# Antibody Fv design against a DUF4232 domain-containing protein

Target, a DUF4232 domain-containing protein from Actinoallomurus (possibly one domain of it): MAAGVAAACVAGAATTTQAAADVAPPCKITDFTTSLGPVQAGAGQRYSTLDFTAYGGRTCVLSDDLTNFQFLGAQGRPLPTDADAPGSSTSITIAPGVVGHLDLHWTVVGGTPFVPVSLIFTMPADDGTNAAPWTGGPVNGTGRIDVGPLHA

Starting antibody Fv: VH: QVQLQQPGAELVKPGASVKMSCKASGYTGKFYVITWVKQRPGQGLEWIGDILPYDGIINYNEKFKSKATLTVDTSSSTAYMQLRSLTSEDSAVYYCARTILPESEDEILKEYWGQGTSVTVSS VL: DIVLTQSPVSLAVSLGQRATISCRASESVSFFDNIQLYWYQQKPGQAPKLLIYRVSNLASGIPARFSGSGSRTDFTLTIHPVEADDVATYYCQQRLKSTSTFGGGTKLEIK

Co-folded model of the target and the binder:
């Protein structure tokens, strides 16, 4: 299945005397791919991750500041969404072999559950809209979803 | 109110299988979990596994993955557990429970238990 | 699997006094505000009965002298005042993710 989002980061080169100068650039949507990880299912509770996998040989820094989470249905129609995504001051480096994981938790129970086609969100620093195909199955009719923390 | 009916006793031979039922009477809604629990005489509770019929996801305790099979027939409101390759270690009371999951924060979680099926494995 | 360790294994309490039962988890049973820690009462020859769900919520028909508290890994069931009908074994259970576990049980007797 072709996910519509490819992402990779270009690693910054180290230069002399600047210990912090070699920090990889912030991730852009084109630097990685985003997918939903395996789903663990307890008594009506669901747990997964959004997985950020570096495209090609790219390296970039992703801040735990993803916002504006929204479930979409067929043809991009917005579905009920009530996201709690507090973020944090942490960042992770996404690189070949280093996948970023953003924890997700939701429930199936309540209202008329729906099955999203995708989950969209805004990149850190309001730097564009990103998306992941939704493979997590039913979501509670209110669209409540807990997001975070981001980790490696 | 919901009542769960389990057969009272099963006498079985070593090496055989047994399939026991847990039938609900009364309304349970669409969001409920069926849980199976083992208890040997004088011992504590041991979780076997559970099933959420709404999406058919089944979870097993790793100790029981090769021993137990959980199924549900939603049209008859009956859950089943099959135990295979029985030994004396399988002699126990087996409970089923149904947990009605609250659909909002204002609803109370309700849970109903069967009276248990006493399985005796005897040669 | 998350191991639940209950203490004490047994206790004797005078009528009208407070009984306190502890359940300690080997790892957190919380994910955000989703805390999946439950308490049960079981009398001899009977099925378990749910007392408390999600740490501190009383199950239907359970009197207010039962209460639960705790967070992350340390949880407590409190019975105050203790009545003769409370003679039973008490179990904690966690149901956080795809696997569930019970504590070893605590037997309550009247002194």
């Amino acid at each position: 299945m072709a996910a519509g989002v490819a992402a990779a980061c270009v690693a910054g080169a180290a230069t002399t005397t600047q210990a912090a100068a070699d920090v990889a650039p912030p991730c852009k949507i084109t630097d990685f791919t985003t997918s939903l990880g395996p789903v663990q299912a307890g008594a009506g509770q669901r747990y997964s991750t959004l997985d950020f996998t570096a495209y090609g040989g790219r390296t970039c820094v992703l801040s735990d500041d993803l916002t504006n989470f929204q479930f979409l249905g067929a043809q991009g129609r917005p579905l009920p969404t009530d996201a709690d995504a507090p973020g944090s001051s942490t960042s992770i480096t996404i690189a070949p072999g280093v996948v970023g994981h953003l924890d997700l938790h939701w429930t199936v129970v309540g209202g008329t559950p729906f099955v999203p086609v995708s989950l969209i969100f805004t990149m850190p620093a309001d730097d564009g809209t990103n998306a992941a195909p939704w493979t997590g199955g039913p979501v509670n009719g209110t669209g409540r979803i807990d997001v975070g923390p981001l980790h490696a | 109110q919901v009542q769960l009916q389990q057969p009272g006793a099963e006498l079985v031979k070593p090496g055989a299988s047994v399939k026991m039922s847990c039938k609900a009477s009364g309304y349970t809604g669409k969001f409920y979990v069926i849980t199976w629990v083992k208890q040997r005489p004088g011992q504590g509770l041991e979780w076997i596994g559970d099933i959420l019929p709404y999406d058919g996801i089944i979870n097993y305790n790793e100790k029981f993955k090769s021993k137990a099979t959980l199924t549900v027939d939603t049209s008859s409101s009956t859950a089943y557990m099959q135990l295979r390759s029985l030994t004396s270690e399988d002699s126990a009371v087996y409970y089923c429970a149904r947990t009605i999951l609250p659909e909002s924060e204002d609803e109370i979680l309700k849970e109903y238990w069967g009276q248990g099926t006493s399985v005796t494995v005897s040669s | 699997d998350i191991v639940l360790t209950q203490s004490p294994v047994s206790l004797a309490v005078s009528l009208g006094q407070r009984a306190t039962i502890s359940c300690r988890a080997s790892e957190s049973v919380s994910f955000f505000d989703n805390i999946q820690l439950y308490w049960y009462q079981q009398k001899p020859g009977q099925a378990p009965k749910l007392l408390i769900y999600r740490v501190s919520n009383l199950a239907s028909g359970i009197p207010a002298r039962f209460s639960g508290s705790g967070s992350r890994t340390d949880f407590t069931l409190t019975i105050h005042p203790v009545e003769a009908d409370d003679v039973a074994t008490y179990y904690c259970q966690q149901r956080l993710k795809s696997t569930s576990t019970f504590g070893g049980g605590t037997k309550l007797e009247i002194k």

Binder residues carry the prefix H: (heavy chain) or L: (light chain), and target residues carry none. Numbering runs sequentially along each chain and follows no antibody scheme. Nothing was measured in a lab: all structures and outcomes were computed.

The site spanned several strands and their adjoining loops. The starting heavy chain covered Ala41 and Ala43, formed a salt bridge to Arg46, and lay against a nonpolar loop containing Val108, Val109 and Pro113. The light chain sat on the strands, around Gln40, Tyr47, Asp103 to His105, and Asp146 to Gly148. Each trial made one or more swaps in the best design so far and was compared with it.

1. H:V33G removed the CDR-H1 valine side chain that rested against Ala43. In the prediction, this swap greatly weakened binding to the target, and it was dropped. The variant could not be placed on the target with confidence. Glycine has nothing with which to reach Ala43 and also loosens the backbone, and either effect may have been responsible.

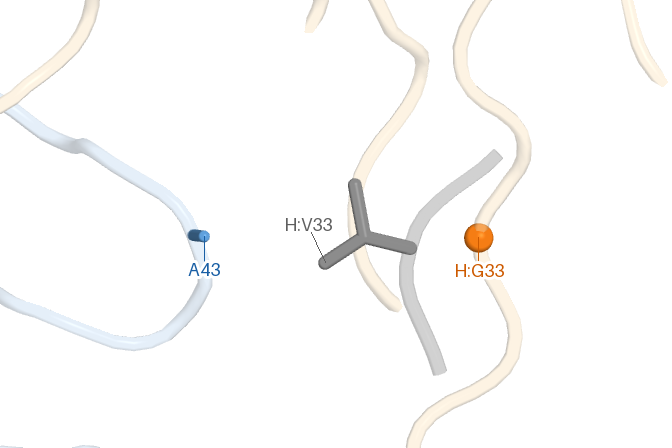
H:V33G beside Ala43, with the old side chain in gray, the new residue in orange and the target in blue. The close-ups each come from a single predicted structure, whose polar contacts are dashed; only those that persist from model to model count as bonds in the text.

2. H:I57P/L:F32Y replaced a CDR-H2 isoleucine that touched Ala41 and a CDR-L1 phenylalanine that lay across Asp146, Val147 and Gly148. For this binder, the pair was predicted to hinder binding severely, and the starting design was retained. No reliable complex emerged. Proline may have distorted CDR-H2, or the tyrosine hydroxyl may have fitted poorly against the strand, but the trial could not separate the two.

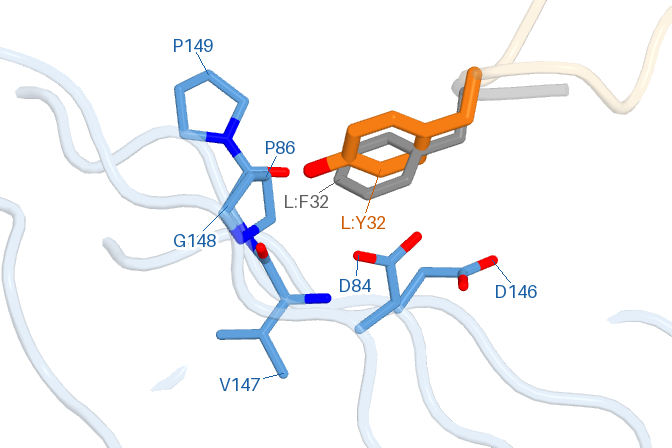
L:F32Y with the target's Asp146, Val147, Gly148 and nearby residues.

3. H:I57Y/H:L101N changed the same isoleucine on Ala41, together with the CDR-H3 leucine that leaned on Val109. The modelled variant probably bound far less strongly, and it was set aside. Its position on the target was too uncertain to show new contacts. A bulky ring might have crowded Ala41, and a polar asparagine would be a poor partner for the methyl groups of Val109, though neither swap was tested alone.

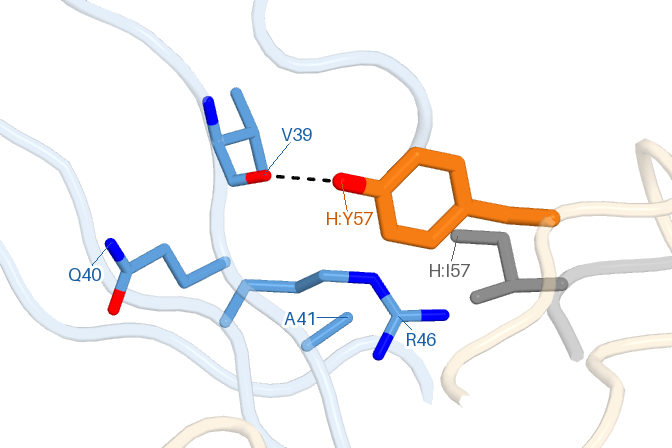
H:I57Y with the target's Val39, Gln40, Ala41 and Arg46.

4. L:F31G took away a CDR-L1 ring that contacted Tyr47, Asp103, Leu104 and His105. Per the model, the swap probably lowered affinity for the target, and it was not kept. Glycine made no lasting contact, and the heavy chain lost some packing at Ala41, Val108 and Val109. H:Phe31 reached Gly110 and H:Glu105 gained a salt bridge to Arg144, but L:Asp33 came near the like-charged Asp84. Changes this widespread suggested that a side chain at L:31 helped to set how the whole Fv sat.

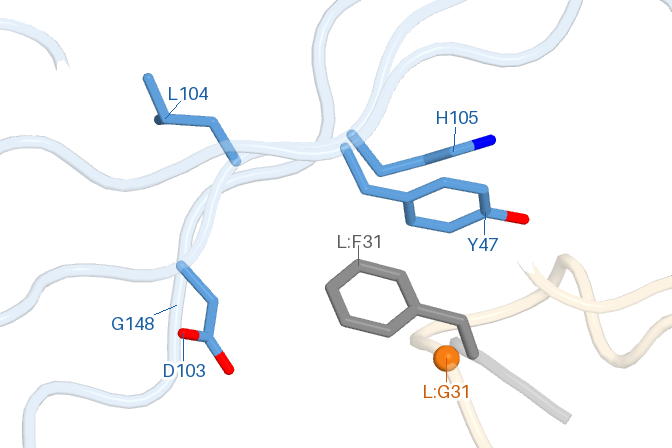
L:F31G with the target's Tyr47, Asp103, Leu104 and His105.

5. H:V33A/H:I57E shortened the valine on Ala43 and put an acid in place of the isoleucine on Ala41. Predicted binding to the target under these swaps was badly impaired, so the starting design remained the best design so far. Again there was no trustworthy arrangement to inspect. Alanine may have been too short to reach Ala43, and burying a charge against Ala41 could have been costly. All three variants that changed H:Ile57 had fared very poorly, but each had carried a second swap.

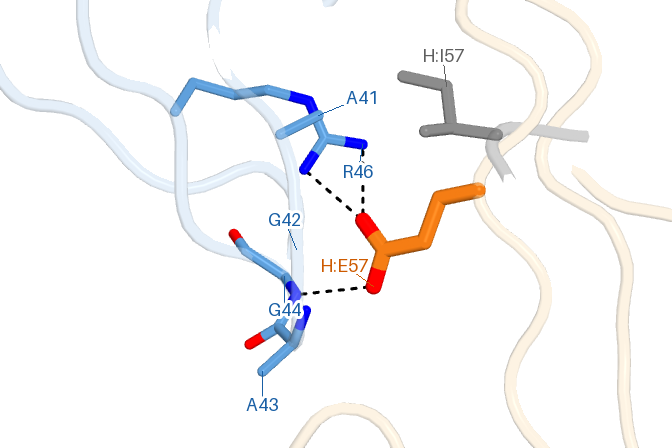
H:I57E with the target's Ala41 to Gly44 and Arg46.

6. H:L52F/L:K97F replaced a CDR-H2 leucine that only grazed Gly44 and Arg46, and a CDR-L3 lysine that lay against Gln40 and Tyr47. From what the model said, the pair likely enhanced binding, and both swaps were carried forward. H:Phe52 settled against Gly44 and Val108, while L:Phe97 kept both of the lysine's partners. The backbone of L:Leu96 lost its hydrogen bond to Tyr47. One ring may have filled spare room beside Gly44, and the other may have offered Tyr47 a broader surface with no charge to bury. Their separate shares were unknown.

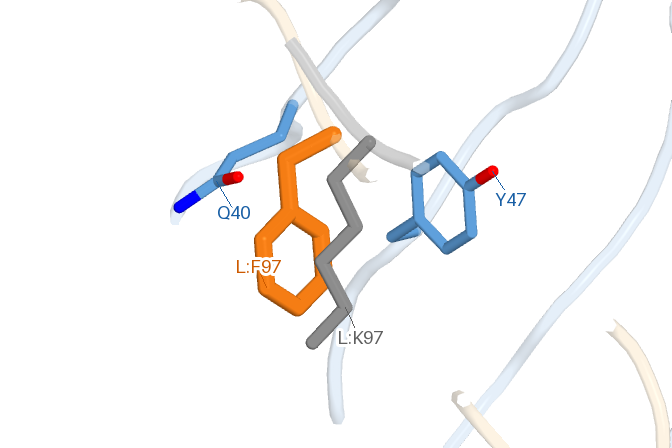
L:K97F with the target's Gln40 and Tyr47.

7. L:N34P/L:Q36E altered two CDR-L1 residues: an asparagine that hydrogen-bonded to Tyr47 and touched His105, and a glutamine at the fringe of Tyr47. These swaps in the binder left computed binding about as it was, and they were not adopted. Proline had no stable partner, and the glutamate only brushed Gln45. L:Phe31 let go of Tyr47, Asp103 and His105, while L:Phe32 picked up Tyr47 and His105. The neighbouring ring may thus have made up for the losses.

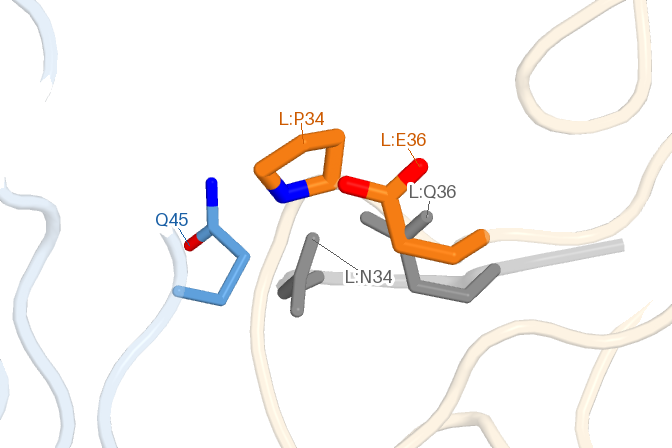
L:N34P/L:Q36E with the target's Gln45.

8. H:F52T put a small, branched side chain in place of the ring on Gly44 and Val108. For this binder, the swap was predicted to be roughly binding-neutral, and phenylalanine stayed. Threonine made only a glancing contact with Ala43. H:Leu101 gained packing on Ala43, while H:Phe31 and H:Tyr54 lost Pro113. A ring at H:52 therefore seemed dispensable, which hinted, without proving it, that L:K97F had mattered more in trial 6.

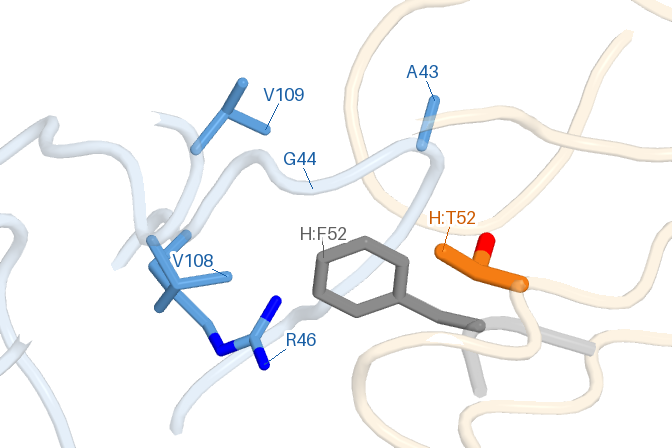
H:F52T with the target's Ala43, Gly44, Arg46, Val108 and Val109.

9. L:F31K/L:Q36E exchanged the ring on Tyr47, Asp103, Leu104 and His105 for lysine, and again made an acid of the glutamine that skimmed Tyr47. In the model, this variant probably bound more strongly, and it became the best design so far. L:Lys31 lay against Tyr47, and L:Glu36 scarcely reached Gln45. L:Phe32 gained Tyr47, H:Asp55 gained Pro138 and H:Leu101 gained Ala43, while L:Asn34 lost His105 and L:Leu96 lost Tyr47. Unlike glycine, lysine has a long hydrocarbon stem to lay on a ring, and its charge plausibly suited the nearby Asp103. L:Q36E was never tried alone, so the gain belonged to the pair.

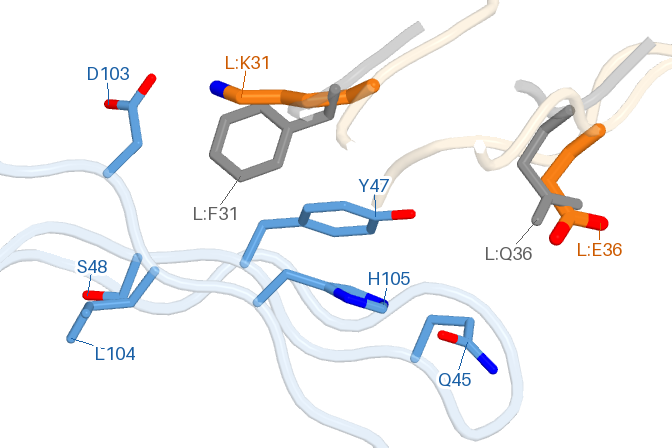
L:F31K/L:Q36E with the target's Gln45, Tyr47 and Asp103 to His105.

10. H:F52N/H:E103T replaced the phenylalanine then touching Gly44, Arg46 and Val108, and a CDR-H3 glutamate that ran along Val109 and Gly110. Per the model, the pair probably lowered affinity sharply, and it was discarded. No dependable binding geometry was found. Since threonine had been tolerated at H:52, loss of the ring alone was an unlikely explanation. Asparagine may have been too polar beside Val108, or the shorter residue at H:103 may have lost its hold on the target loop.

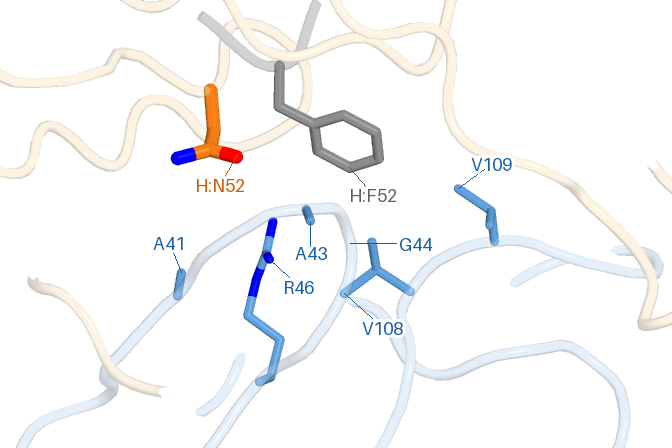
H:F52N with the target's Gly44, Arg46, Val108 and nearby residues.

11. H:V33E put a longer, acidic side chain in place of the valine against Ala43. Modelled binding to the target under this swap was improved, and it was carried forward. The glutamate formed a hydrogen bond to the Ala43 backbone. In the light chain, L:Leu96 regained Tyr47, and L:Ser98 gained hydrogen bonds to Gln40 through both backbone and side chain. Ala43 lies between two glycines, so its backbone was probably accessible to a carboxylate long enough to reach it. Glycine and alanine at H:33 could have offered no such bond.

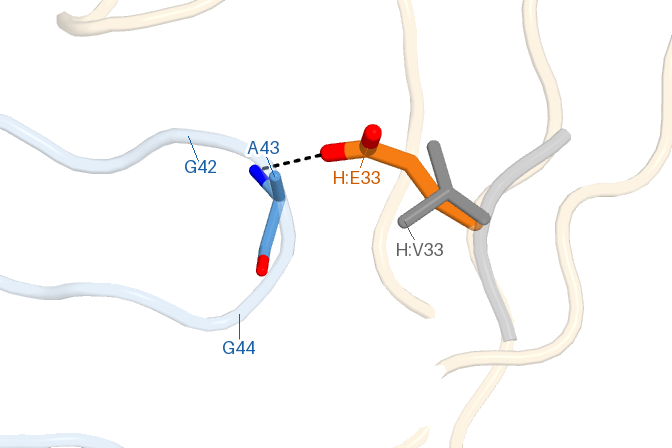
H:V33E with the target's Gly42, Ala43 and Gly44.

12. L:N34S shortened the asparagine that hydrogen-bonded to Tyr47. From what the model said, the swap likely diminished binding, and asparagine was retained. Serine held no consistent contact, and packing was also lost between H:Ile57 and Ala41, L:Phe32 and Val147, and L:Leu96 and Tyr47. Serine was probably too short to make the bond. Losing that bond had been tolerated in trial 7, however, so its value may have depended on whether the rest of CDR-L1 could compensate.

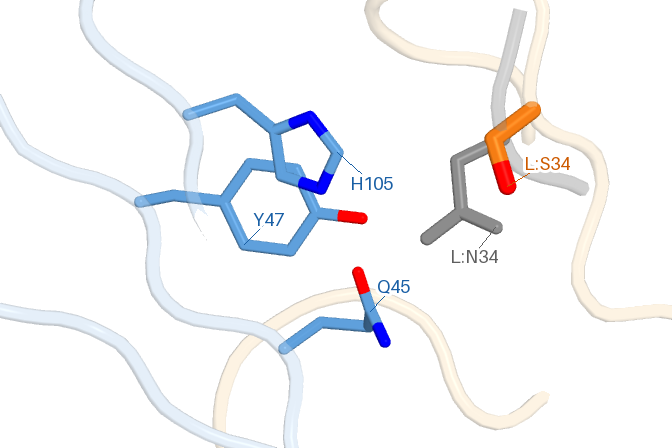
L:N34S with the target's Gln45, Tyr47 and His105.

13. L:S98T added a methyl group to the CDR-L3 serine that made two hydrogen bonds to Gln40 and another to the Ala41 backbone. This swap in the binder weakened predicted binding to the target, and it was not kept. Threonine still touched Gln40 but made none of those bonds. Although it retained a hydroxyl, its extra branch probably prevented the close approach that the bonds required.

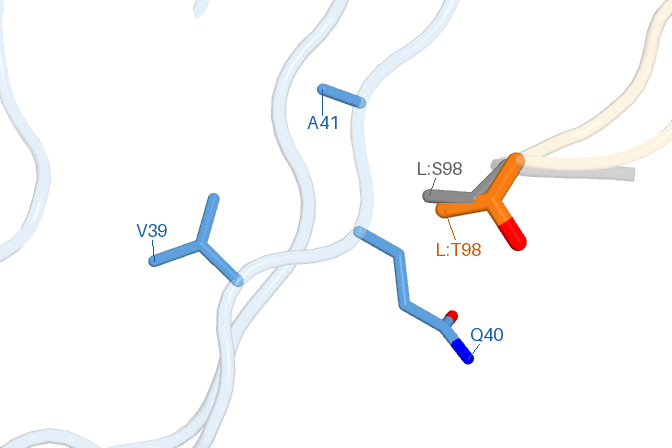
L:S98T with the target's Val39, Gln40 and Ala41.

14. H:F52M traded the ring on Gly44 and Val108 for a flexible nonpolar chain. The variant was expected to bind about as strongly, and phenylalanine stayed. Methionine kept both contacts, and H:Glu33 added packing against Ala43. Together with the threonine result, this suggested that H:52 accepted several shapes.

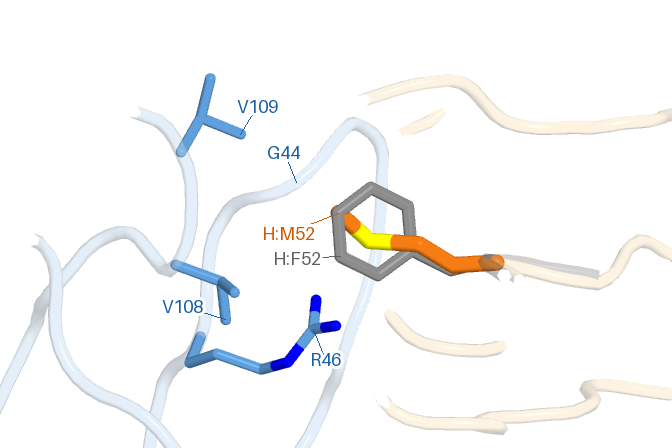
H:F52M with the target's Gly44, Arg46, Val108 and Val109.

The best design overall came from trial 11 and carried H:V33E/H:L52F/L:F31K/L:Q36E/L:K97F. It was predicted to bind far better than the starting design, and its interface was modelled with confidence.

Final design: VH: QVQLQQPGAELVKPGASVKMSCKASGYTGKFYEITWVKQRPGQGLEWIGDIFPYDGIINYNEKFKSKATLTVDTSSSTAYMQLRSLTSEDSAVYYCARTILPESEDEILKEYWGQGTSVTVSS VL: DIVLTQSPVSLAVSLGQRATISCRASESVSKFDNIELYWYQQKPGQAPKLLIYRVSNLASGIPARFSGSGSRTDFTLTIHPVEADDVATYYCQQRLFSTSTFGGGTKLEIK

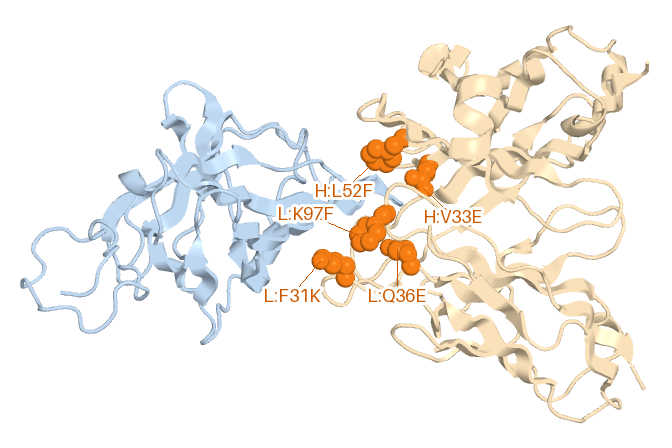
The whole final complex, with the target in pale blue, the binder in pale orange and the side chains that differ from the start as orange spheres.

Along Gln40 to Ala43, the predictions favored polar side chains sized to make hydrogen bonds, often to the target's backbone. Single swaps supported glutamate at H:33 and serine at L:98, and H:Asn59 added a bond to the Ala41 backbone. Close by, H:Ile57 covered Ala41 and Arg46, and H:Asp55 paired with Arg46.

Around Tyr47, they favored aromatic and aliphatic packing from L:Phe32, L:Leu96 and L:Phe97, with a hydrogen bond from L:Asn34. L:31 called for a substantial side chain, and in the final model its lysine both touched Tyr47 and formed a salt bridge to Asp103. The loop from Val108 to Pro113 was covered by H:Phe31, H:Phe52, H:Tyr54, H:Leu101 and H:Glu103, mostly with nonpolar surface, and H:52 did about equally well with threonine or methionine. Many of these residues were never changed alone, so their roles rested mainly on modelled contacts.

The predictions disfavored glycine at H:33 or L:31, serine at L:34 and threonine at L:98. Less certainly, because the evidence came from paired swaps, they also argued against replacing H:Ile57, alanine at H:33, tyrosine at L:32, asparagine at H:52 or H:101, and threonine at H:103.